Target, a peptidase S26 domain-containing protein from Dactylosporangium: MLDTHALRWLPWLLIRVAGGSMAPALHDGDLLLVRRYRGQPLRVGDIVVLHRPTGPVQLPPGVTVAAGPVPPQRAGRLVKRIAAFEGDDAMVVLGDSPGYDSRLFGPVPVSTTIGIVRRRL

Starting antibody Fv, numbered sequentially along each chain: VH: EVKLVESGGGLVQPGGSLRLACATSGFTFEDSYMSWVRQPPGKALEWLGFIDNKKYGETTEYSASVKGRFTISRDNSQSSLYLQMNTLRAEDSATYYCARMSEEIEPFIDYWGQGTLVTVSA VL: DIVMTQSPSSLAVSAGEKVTMNCKSSQSLQQSNSKYAFLAWYQQKPGQSPKLLIYWATKRYSGVPDRFTGSGSGTDFALTISSVQAEDLAVYYCKQALGPPTFGGGTKLEIK

Co-folded model of the target and the binder:
């Protein structure tokens, strides 16, 4: 029980990668040293851990989703690379491989950032 | 060669204030995370606080023992770290160390200064 | 805060002997079922400031002699000096970096 509480107060976290969306930079099972986000400047190219968007997926006009691959709307965390900023408060986040990222859910608030990936251990 | 040199220690009455400085050289100061750590005479080390590097906005974190009384700041153009200590108490008497954490070794301290002595007595 | 307890508080050995000193944390210093523990060892020689010896519980810092070995996991850690030298006279501190950093009380090593 204390581990969960202590983790919310720590400046650094260890996060294990699940899946291959960040290949070849990061692979399934990689252990990451992550600096907790507290409003630090973010930059294009940073790899971030973020809260998975929880709202309905919104698609650009004229784009349809084939039946099936829209991921479930449940709590989780993503590891993605910042590709661009939109305005002061939103970021476009992409996997290094095609997949569930801003190509599907659009820009996300900077405030969804949990941490900045420092390095793989 | 990495160097960290603290100054500003001395004798002060309870309730008083002191400002410590740490002059640094031999590394790119603005890229380093910095901490203050103290050691009361004959006792164990106590971490006081942390300041982020320039890239991460120079945000601060403090131990519960000093939060609200002590303020850490840095001047990257002077390669210097500071500790403003207010509302000093007898239990704040200690040697105060400036400490560096390079990006390569985070989250661990890799270099310490020589220390500066602070004595708080009535 | 995470409490760090070191034992013994002091010991004295002859040069060339092997010593082991212990550090126990009030909670696990490992996350995500990994081999990496948020623990470091520092050496403080008389009249000097601390110097980093070991980080991530087992990794020797640059320039640290091979006779220094860090071990342990979870809540139980040890520093071993395989053949003590005269210059190893110091107080040794463990420190956790998982929460707000805290140090152990130190182990004083004396050379007979």
């Amino acid at each position: 029980m204390l581990d969960t509480h202590a983790l919310r107060w720590l400046p650094w976290l260890l996060i294990r990668v699940a899946g291959g969306s960040m290949a070849p930079a990061l692979h399934d099972g990689d252990l990451l040293l992550v600096r907790r986000y507290r409003g630090q400047p973010l930059r294009v190219g940073d790899i971030v851990v973020l809260h998975r968007p929880t709202g309905p997926v919104q698609l650009p006009p004229g784009v349809t989703v084939a039946a099936g691959p829209v991921p479930p709307q449940r709590a989780g965390r993503l590891v993605k690379r910042i590709a661009a900023f939109e305005g002061d408060d939103a970021m476009v986040v992409l996997g290094d491989s095609p997949g569930y990222d801003s190509r599907l859910f659009g820009p996300v608030p900077v405030s969804t950032t949990i941490g900045i990936v420092r390095r793989r251990l | 060669e990495v160097k960290l040199v603290e100054s500003g220690g001395g004798l002060v009455q309870p309730g008083g204030s002191l400002r410590l400085a740490c002059a640094t050289s031999g590394f790119t100061f603005e890229d380093s995370y910095m901490s203050w750590v103290r050691q009361p005479p004959g006792k164990a080390l106590e971490w006081l606080g942390f300041i982020d590097n320039k890239k991460y906005g120079e945000t601060t974190e403090y131990s519960a023992s000093v939060k609200g009384r002590f303020t850490i700041s840095r001047d990257n153009s002077q390669s210097s770290l500071y500790l403003q200590m207010n509302t000093l108490r007898a239990e704040d008497s200690a040697t105060y160390y400036c400490a560096r954490m390079s990006e390569e070794i985070e989250p661990f301290i890799d270099y310490w200064g020589q220390g500066t002595l602070v004595t708080v007595s009535a | 805060d995470i409490v760090m307890t070191q034992s013994p508080s002091s010991l004295a050995v002859s040069a060339g002997e092997k010593v082991t000193m212990n550090c126990k944390s009030s909670q696990s210093l490992q996350q995500s079922n990994s081999k990496y523990a948020f623990l470091a060892w520092y050496q403080q020689k008389p009249g000097q400031s601390p110097k980093l010896l070991i980080y991530w519980a087992t990794k020797r810092y640059s320039g640290v002699p091979d006779r220094f070995t860090g071990s342990g996991s979870g809540t139980d850690f040890a520093l071993t000096i395989s053949s003590v030298q005269a210059e190893d006279l110091a107080v040794y501190y463990c420190k956790q970096a998982l929460g707000p950093p805290t140090f152990g009380g130190g182990t004083k090593l004396e050379i007979k």

All structures and binding effects described here were predicted by computation, and none was measured in a laboratory.

## Variant 1: L:N33E

L:Asn33, in CDR-L1, made a backbone hydrogen bond to the target's Arg16. (H: and L: mark the binder's heavy and light chains; residues without a prefix are the target's.) When L:N33E was introduced, the prediction was steady binding.

L:Glu33 only grazed Arg16, and L:Leu98 lost its contact with Leu10. An acid near an arginine might have formed a salt bridge, but none appeared. The starting design remained the running best.

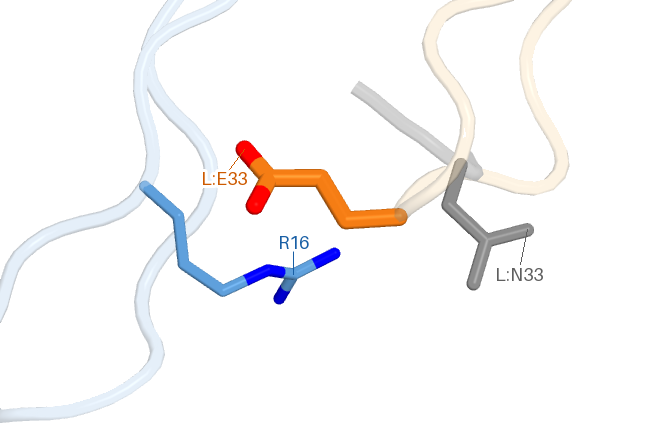
L:N33E beside Arg16, with the old side chain in gray, the new one in orange and the target in blue. Throughout, dashed lines are the polar contacts of just the one model drawn; the text goes by what most predictions agree on, which may be fewer bonds.

## Variant 2: H:Y33D and H:E104S

H:Tyr33, in CDR-H1, lay against Trp12, while H:Glu104, in CDR-H3, just brushed Arg119. The takeaway for H:Y33D with H:E104S was that predicted binding improved.

H:Asp33 formed a salt bridge with Arg118, and H:Ser104 made a backbone hydrogen bond to Arg119. Trp12 lost its packing with position H:33, H:Phe50 and H:Met101. The new polar contacts with the arginines plausibly outweighed that loss, though neither edit was tried alone. Both were carried forward in the new running best.

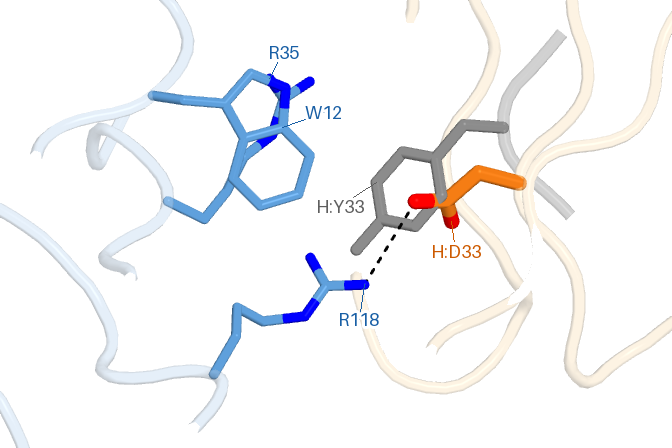
H:Y33D with Trp12, Arg35 and Arg118.

## Variant 3: H:E106Y

H:Glu106, in CDR-H3, packed against Trp12, formed a salt bridge with Arg118 and made a backbone hydrogen bond to Arg119. Carrying H:E106Y, the binder was predicted to bind worse than the running best.

H:Tyr106 lay against Trp12, Leu33 and Arg118 and hydrogen-bonded to Arg118, but the salt bridge and the bond to Arg119 were gone. Elsewhere, H:Phe50 and H:Met101 regained Trp12, while H:Glu61 lost its contacts with Arg36 and Arg38 and L:Trp56 left Leu33. Extra packing apparently could not replace a negative charge beside Arg118. The edit was dropped.

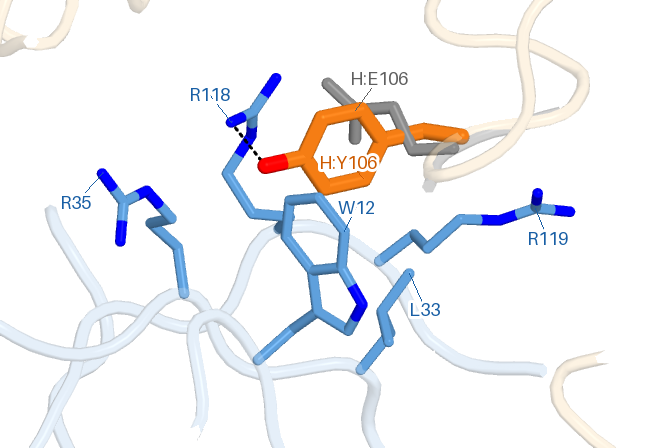
H:E106Y among Trp12, Leu33, Arg35, Arg118 and Arg119.

## Variant 4: L:S32F

L:Ser32, in CDR-L1, had no consistent contact with the target. All told, the L:S32F variant was predicted to bind about as well as the running best.

L:Phe32 found no lasting partner either. A hydrophobic ring helps mainly when it is buried, and this one probably stayed too exposed to matter. Serine was kept.

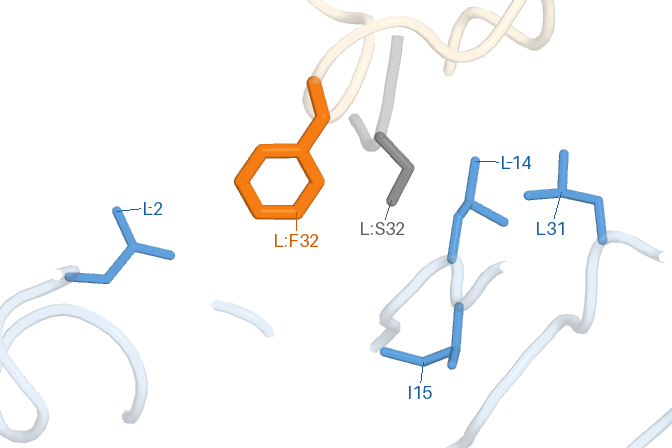
L:S32F shown with Leu2, Leu14, Ile15 and Leu31.

## Variant 5: L:S32N

The same unengaged L:Ser32 was changed to asparagine, a somewhat larger polar residue. Predicted binding with L:S32N held.

L:Asn32 made only glancing contact with Leu2, Leu14, Ile15 and Arg16, and H:Glu61 lost its contacts with Arg36 and Arg38. The similar outcomes for an amide and an aromatic ring suggested a tolerant position at the rim of the interface. The running best was unchanged.

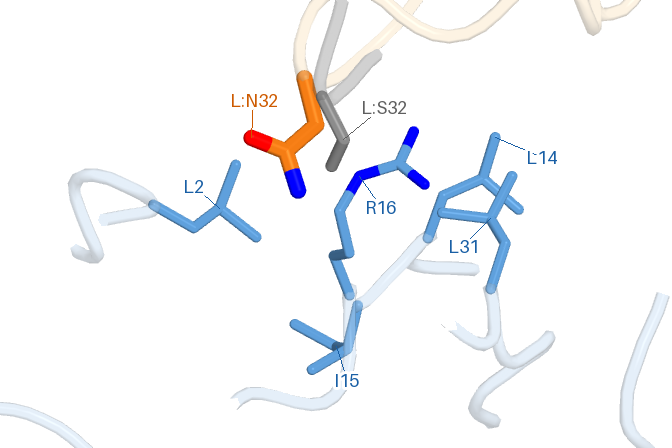
L:S32N shown with Leu2, Leu14, Ile15, Arg16 and Leu31.

## Variant 6: L:Q31F and L:Y36W

Both positions lay in CDR-L1. L:Gln31 hydrogen-bonded to the backbone of Trp12 and Leu14 and packed against Leu13 and Leu14, while L:Tyr36 rested on Leu31 and Leu121. As a result of L:Q31F and L:Y36W, predicted affinity decreased.

L:Phe31 touched Asp3, Leu14, Arg16 and Leu31, and L:Trp36 added Leu14 to the tyrosine's partners. Phenylalanine, however, has no polar group to offer the backbone of a target strand. The missing hydrogen bonds were a plausible cause, but the paired edits could not be judged separately. Neither was kept.

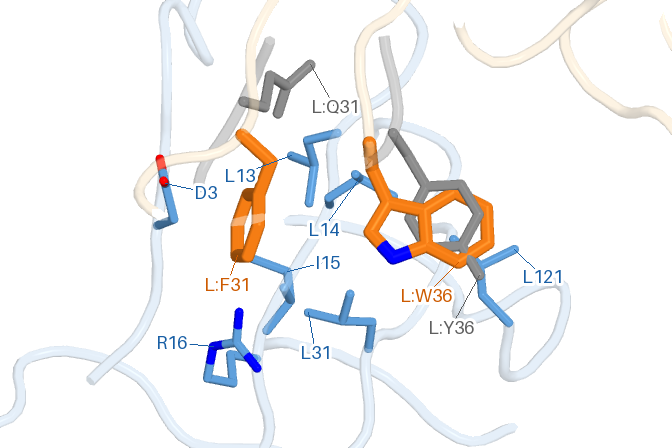
L:Q31F and L:Y36W with Asp3, Leu13, Leu14, Ile15, Arg16, Leu31 and Leu121.

## Variant 7: L:Q31W

This edit changed only L:Gln31, with its hydrogen bonds to the backbone of Trp12 and Leu14 and its packing on Leu13 and Leu14. With L:Q31W introduced, the prediction was looser binding.

L:Trp31 lay against Leu2, Leu13 and Leu14 but made no hydrogen bond to the strand. L:Leu98 picked up Leu2, and L:Trp56 lost Leu33. Despite the surrounding leucines, the position seemed to need an amide that could pair with backbone groups more than it needed hydrophobic bulk. Glutamine stayed.

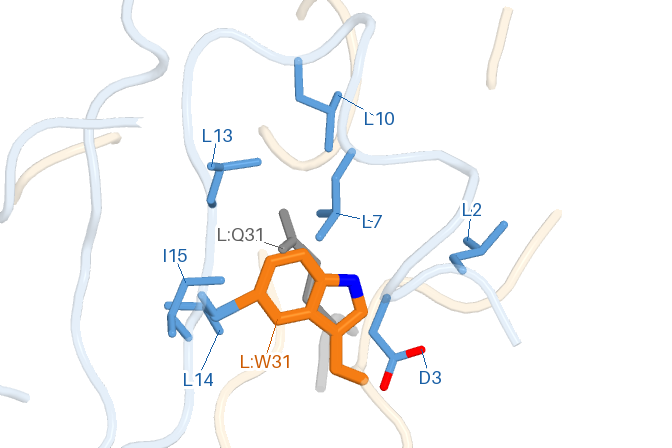
L:Q31W with Leu2, Asp3, Leu7, Leu10, Leu13, Leu14 and Ile15.

## Variant 8: L:Y36T

The ring of L:Tyr36 covered Leu31 and Leu121. For L:Y36T, the takeaway was that computed binding deteriorated.

L:Thr36 touched Leu14 instead, and H:Glu106 lost its backbone hydrogen bond to Arg119. Threonine was probably too short to cover the hydrophobic patch that tyrosine had reached. The edit was not carried forward.

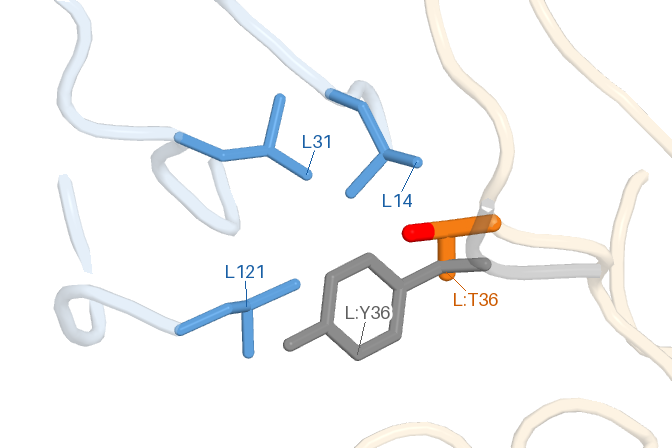
L:Y36T near Leu14, Leu31 and Leu121.

## Variant 9: H:D52E

H:Asp52, in CDR-H2, formed a salt bridge with Arg35. Carrying H:D52E, the binder was predicted to bind better than the running best.

H:Glu52 kept Arg35, added salt bridges to Arg38 and Arg118, and both packed against and hydrogen-bonded to Gln40. The charge was the same, so the gain likely came from reach: an extra methylene let the carboxylate sit among the arginines. This variant became the running best.

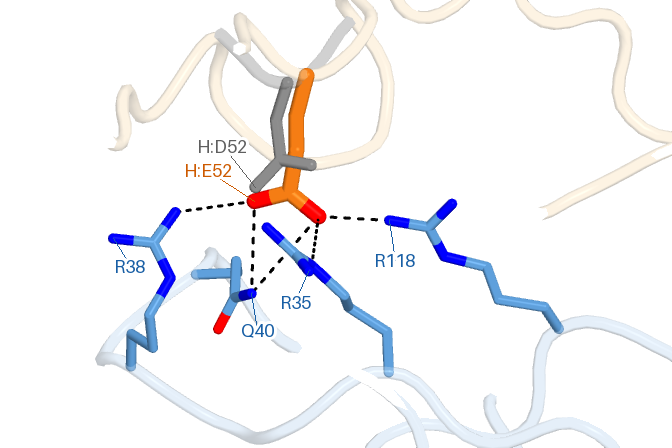
H:D52E with Arg35, Arg38, Gln40 and Arg118.

## Variant 10: L:L98F

L:Leu98, in CDR-L3, sat against Leu10. All told, the L:L98F variant was expected to bind the target more weakly.

L:Phe98 still touched Leu10 and found no new partner. L:Gln31 gained packing on Leu14 but lost Leu13 and its hydrogen bond to the Trp12 backbone. The larger ring may have disturbed the fit of CDR-L1 against that strand. Leucine was retained.

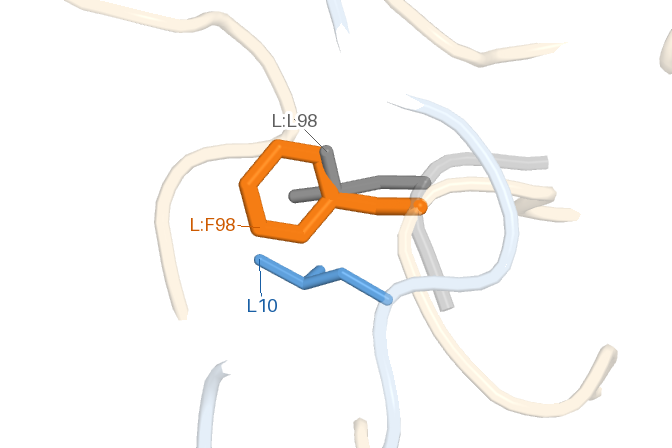
L:L98F beside Leu10.

## Variant 11: H:G57R and H:P107F

H:Gly57, in CDR-H2, lay at the fringe of Pro41, and H:Pro107, in CDR-H3, packed against Trp12 and Leu33. Predicted binding with H:G57R and H:P107F worsened sharply.

The variant could not be placed reliably on the target, so there were no new contacts to interpret. Arginine brought positive charge toward an already basic surface, phenylalanine may have crowded Trp12, and replacing glycine or proline can reshape a loop. Any of these could have contributed. Both edits were discarded.

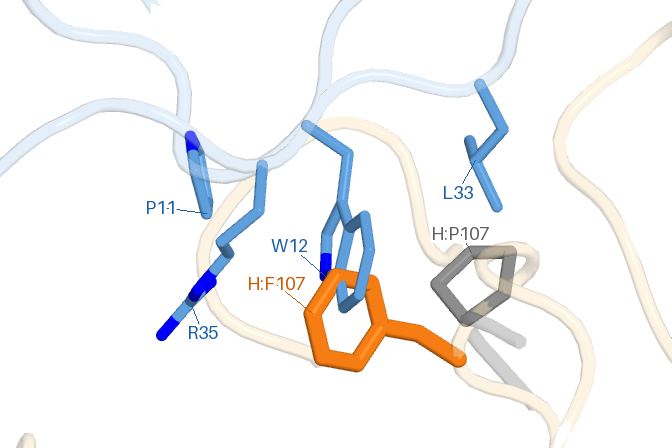
H:P107F, laid onto the earlier design's pose, with Pro11, Trp12, Leu33 and Arg35.

## Variant 12: H:F50E

H:Phe50, in CDR-H2, lay against Arg35. As a result of H:F50E, computed affinity increased.

H:Glu50 formed a salt bridge with Arg35, while H:Thr59 lost its hydrogen bond to Arg38 and its contact with Gln40. In the running best, the phenylalanine had no longer been packing on Trp12, so replacing it probably cost little and gave Arg35 a complementary charge. The edit was carried forward in the new running best.

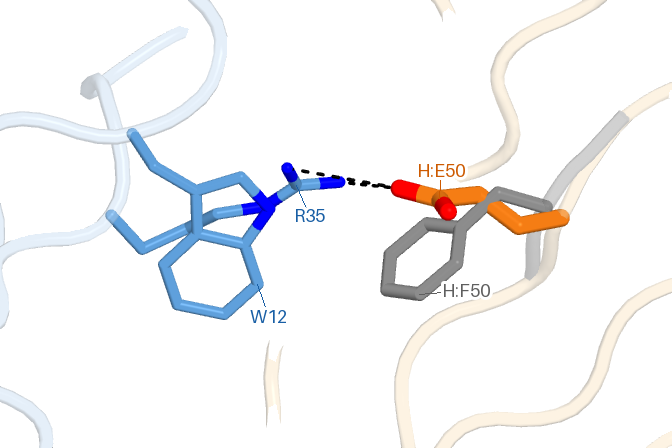
H:F50E with Trp12 and Arg35.

## Variant 13: H:E106K

H:Glu106 packed against Trp12 and Arg118, with a salt bridge to Arg118 and a backbone hydrogen bond to Arg119. When H:E106K was introduced, the modelled result was looser binding.

H:Lys106 kept the packing but lost both polar contacts and placed a positive charge close to Arg118. H:Glu103 formed a salt bridge with that arginine, while H:Glu52 lost Gln40. Together with the tyrosine result, this suggested that the negative charge at H:106 mattered, with repulsion possibly adding to the cost here. Glutamate stayed.

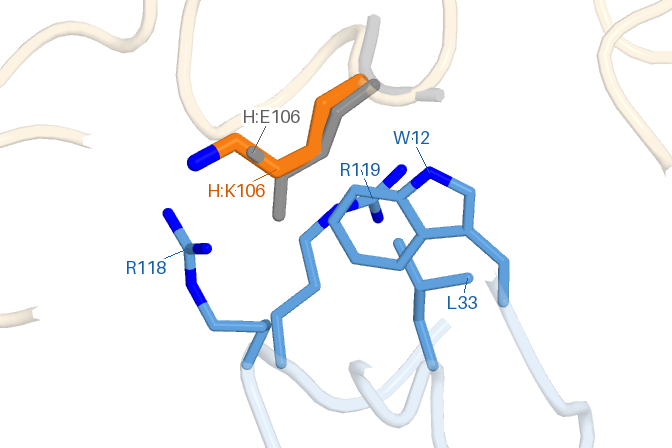
H:E106K among Trp12, Leu33, Arg118 and Arg119.

## Variant 14: L:S32T

In the running best, L:Ser32 now hydrogen-bonded to the backbone of Leu14. The takeaway for L:S32T was that predicted binding held steady.

L:Thr32 only skimmed Leu14 and did not make the hydrogen bond, despite having a hydroxyl. That bond apparently contributed little, in keeping with the earlier tolerance at this position. The running best stood.

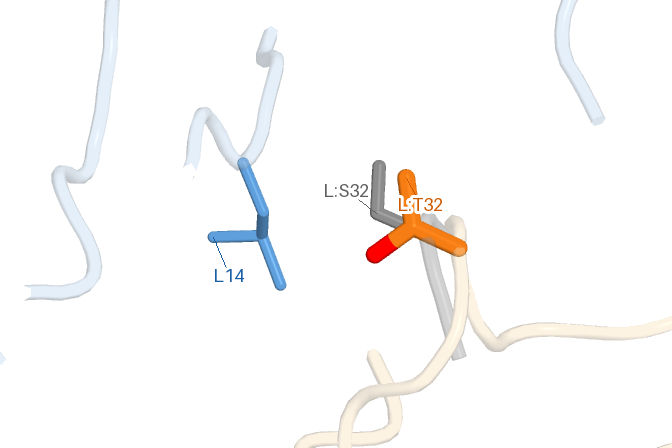
L:S32T beside Leu14.

## Variant 15: L:Q31N and L:S32I

L:Gln31 packed against Leu2, Leu13 and Leu14 and hydrogen-bonded to the backbone of Trp12 and Leu14. L:Ser32 also bonded to the Leu14 backbone. Carrying L:Q31N and L:S32I, the binder was predicted to bind like the running best.

L:Asn31 kept the packing and the bond to Leu14 but not the bond to Trp12. L:Ile32 traded its hydrogen bond for packing on Leu14 and Ile15. Elsewhere, H:Thr59 bonded to Arg38, L:Asn33 bonded to Arg16 and L:Tyr36 reached Leu14. The shorter amide may have done most of glutamine's job, or gains and losses may have cancelled. Neither edit was kept.

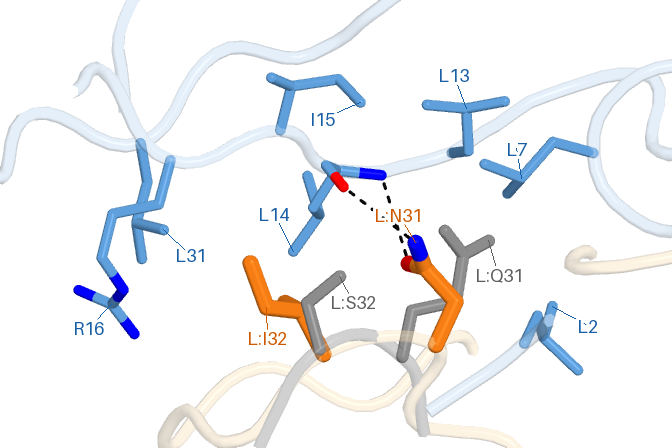
L:Q31N and L:S32I with Leu2, Leu7, Leu13, Leu14, Ile15, Arg16 and Leu31.

## The final design

The best design overall was variant 12, which carried H:Y33D, H:F50E, H:D52E and H:E104S. It was predicted to bind far better than the starting design, with a confidently modelled interface.

Final sequences: VH: EVKLVESGGGLVQPGGSLRLACATSGFTFEDSDMSWVRQPPGKALEWLGEIENKKYGETTEYSASVKGRFTISRDNSQSSLYLQMNTLRAEDSATYYCARMSESIEPFIDYWGQGTLVTVSA VL: DIVMTQSPSSLAVSAGEKVTMNCKSSQSLQQSNSKYAFLAWYQQKPGQSPKLLIYWATKRYSGVPDRFTGSGSGTDFALTISSVQAEDLAVYYCKQALGPPTFGGGTKLEIK

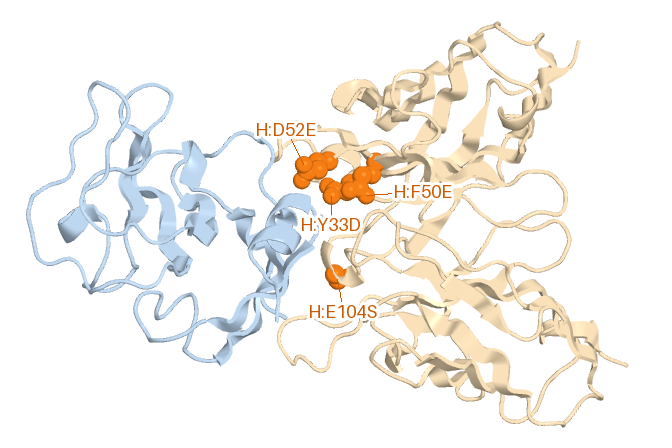
The whole final complex, with the target in pale blue, the binder in pale orange and the side chains that differ from the start as orange spheres.

## What this target wants

The predictions favored an acidic heavy chain facing Arg35, Arg36, Arg38 and Arg118. Glutamate suited H:50 beside Arg35, outdid the shorter aspartate at H:52, and was preferred to tyrosine or lysine at H:106. H:Asp33, paired with Arg118, and H:Ser104, bonded to Arg119, were supported only as a pair. Framework residue H:Glu61 met Arg36 and Arg38, while H:Tyr56 packed on Ile116 and Arg118 and H:Pro107 on Trp12.

On the light chain, the predictions favored an amide at L:31 to hydrogen-bond with the strand backbone around Leu14, tyrosine at L:36 to cover Leu31 and Leu121, and leucine at L:98 against Leu10. L:32 tolerated varied side chains without gain, and an acid at L:33 added nothing.

They disfavored removing or reversing the charge at H:106, aromatic rings at L:31 or L:98, a short side chain at L:36 and, most strongly, the combination of H:G57R and H:P107F. Added bulk never improved predicted binding, whereas every improvement involved a carboxylate placed within reach of the target's arginines.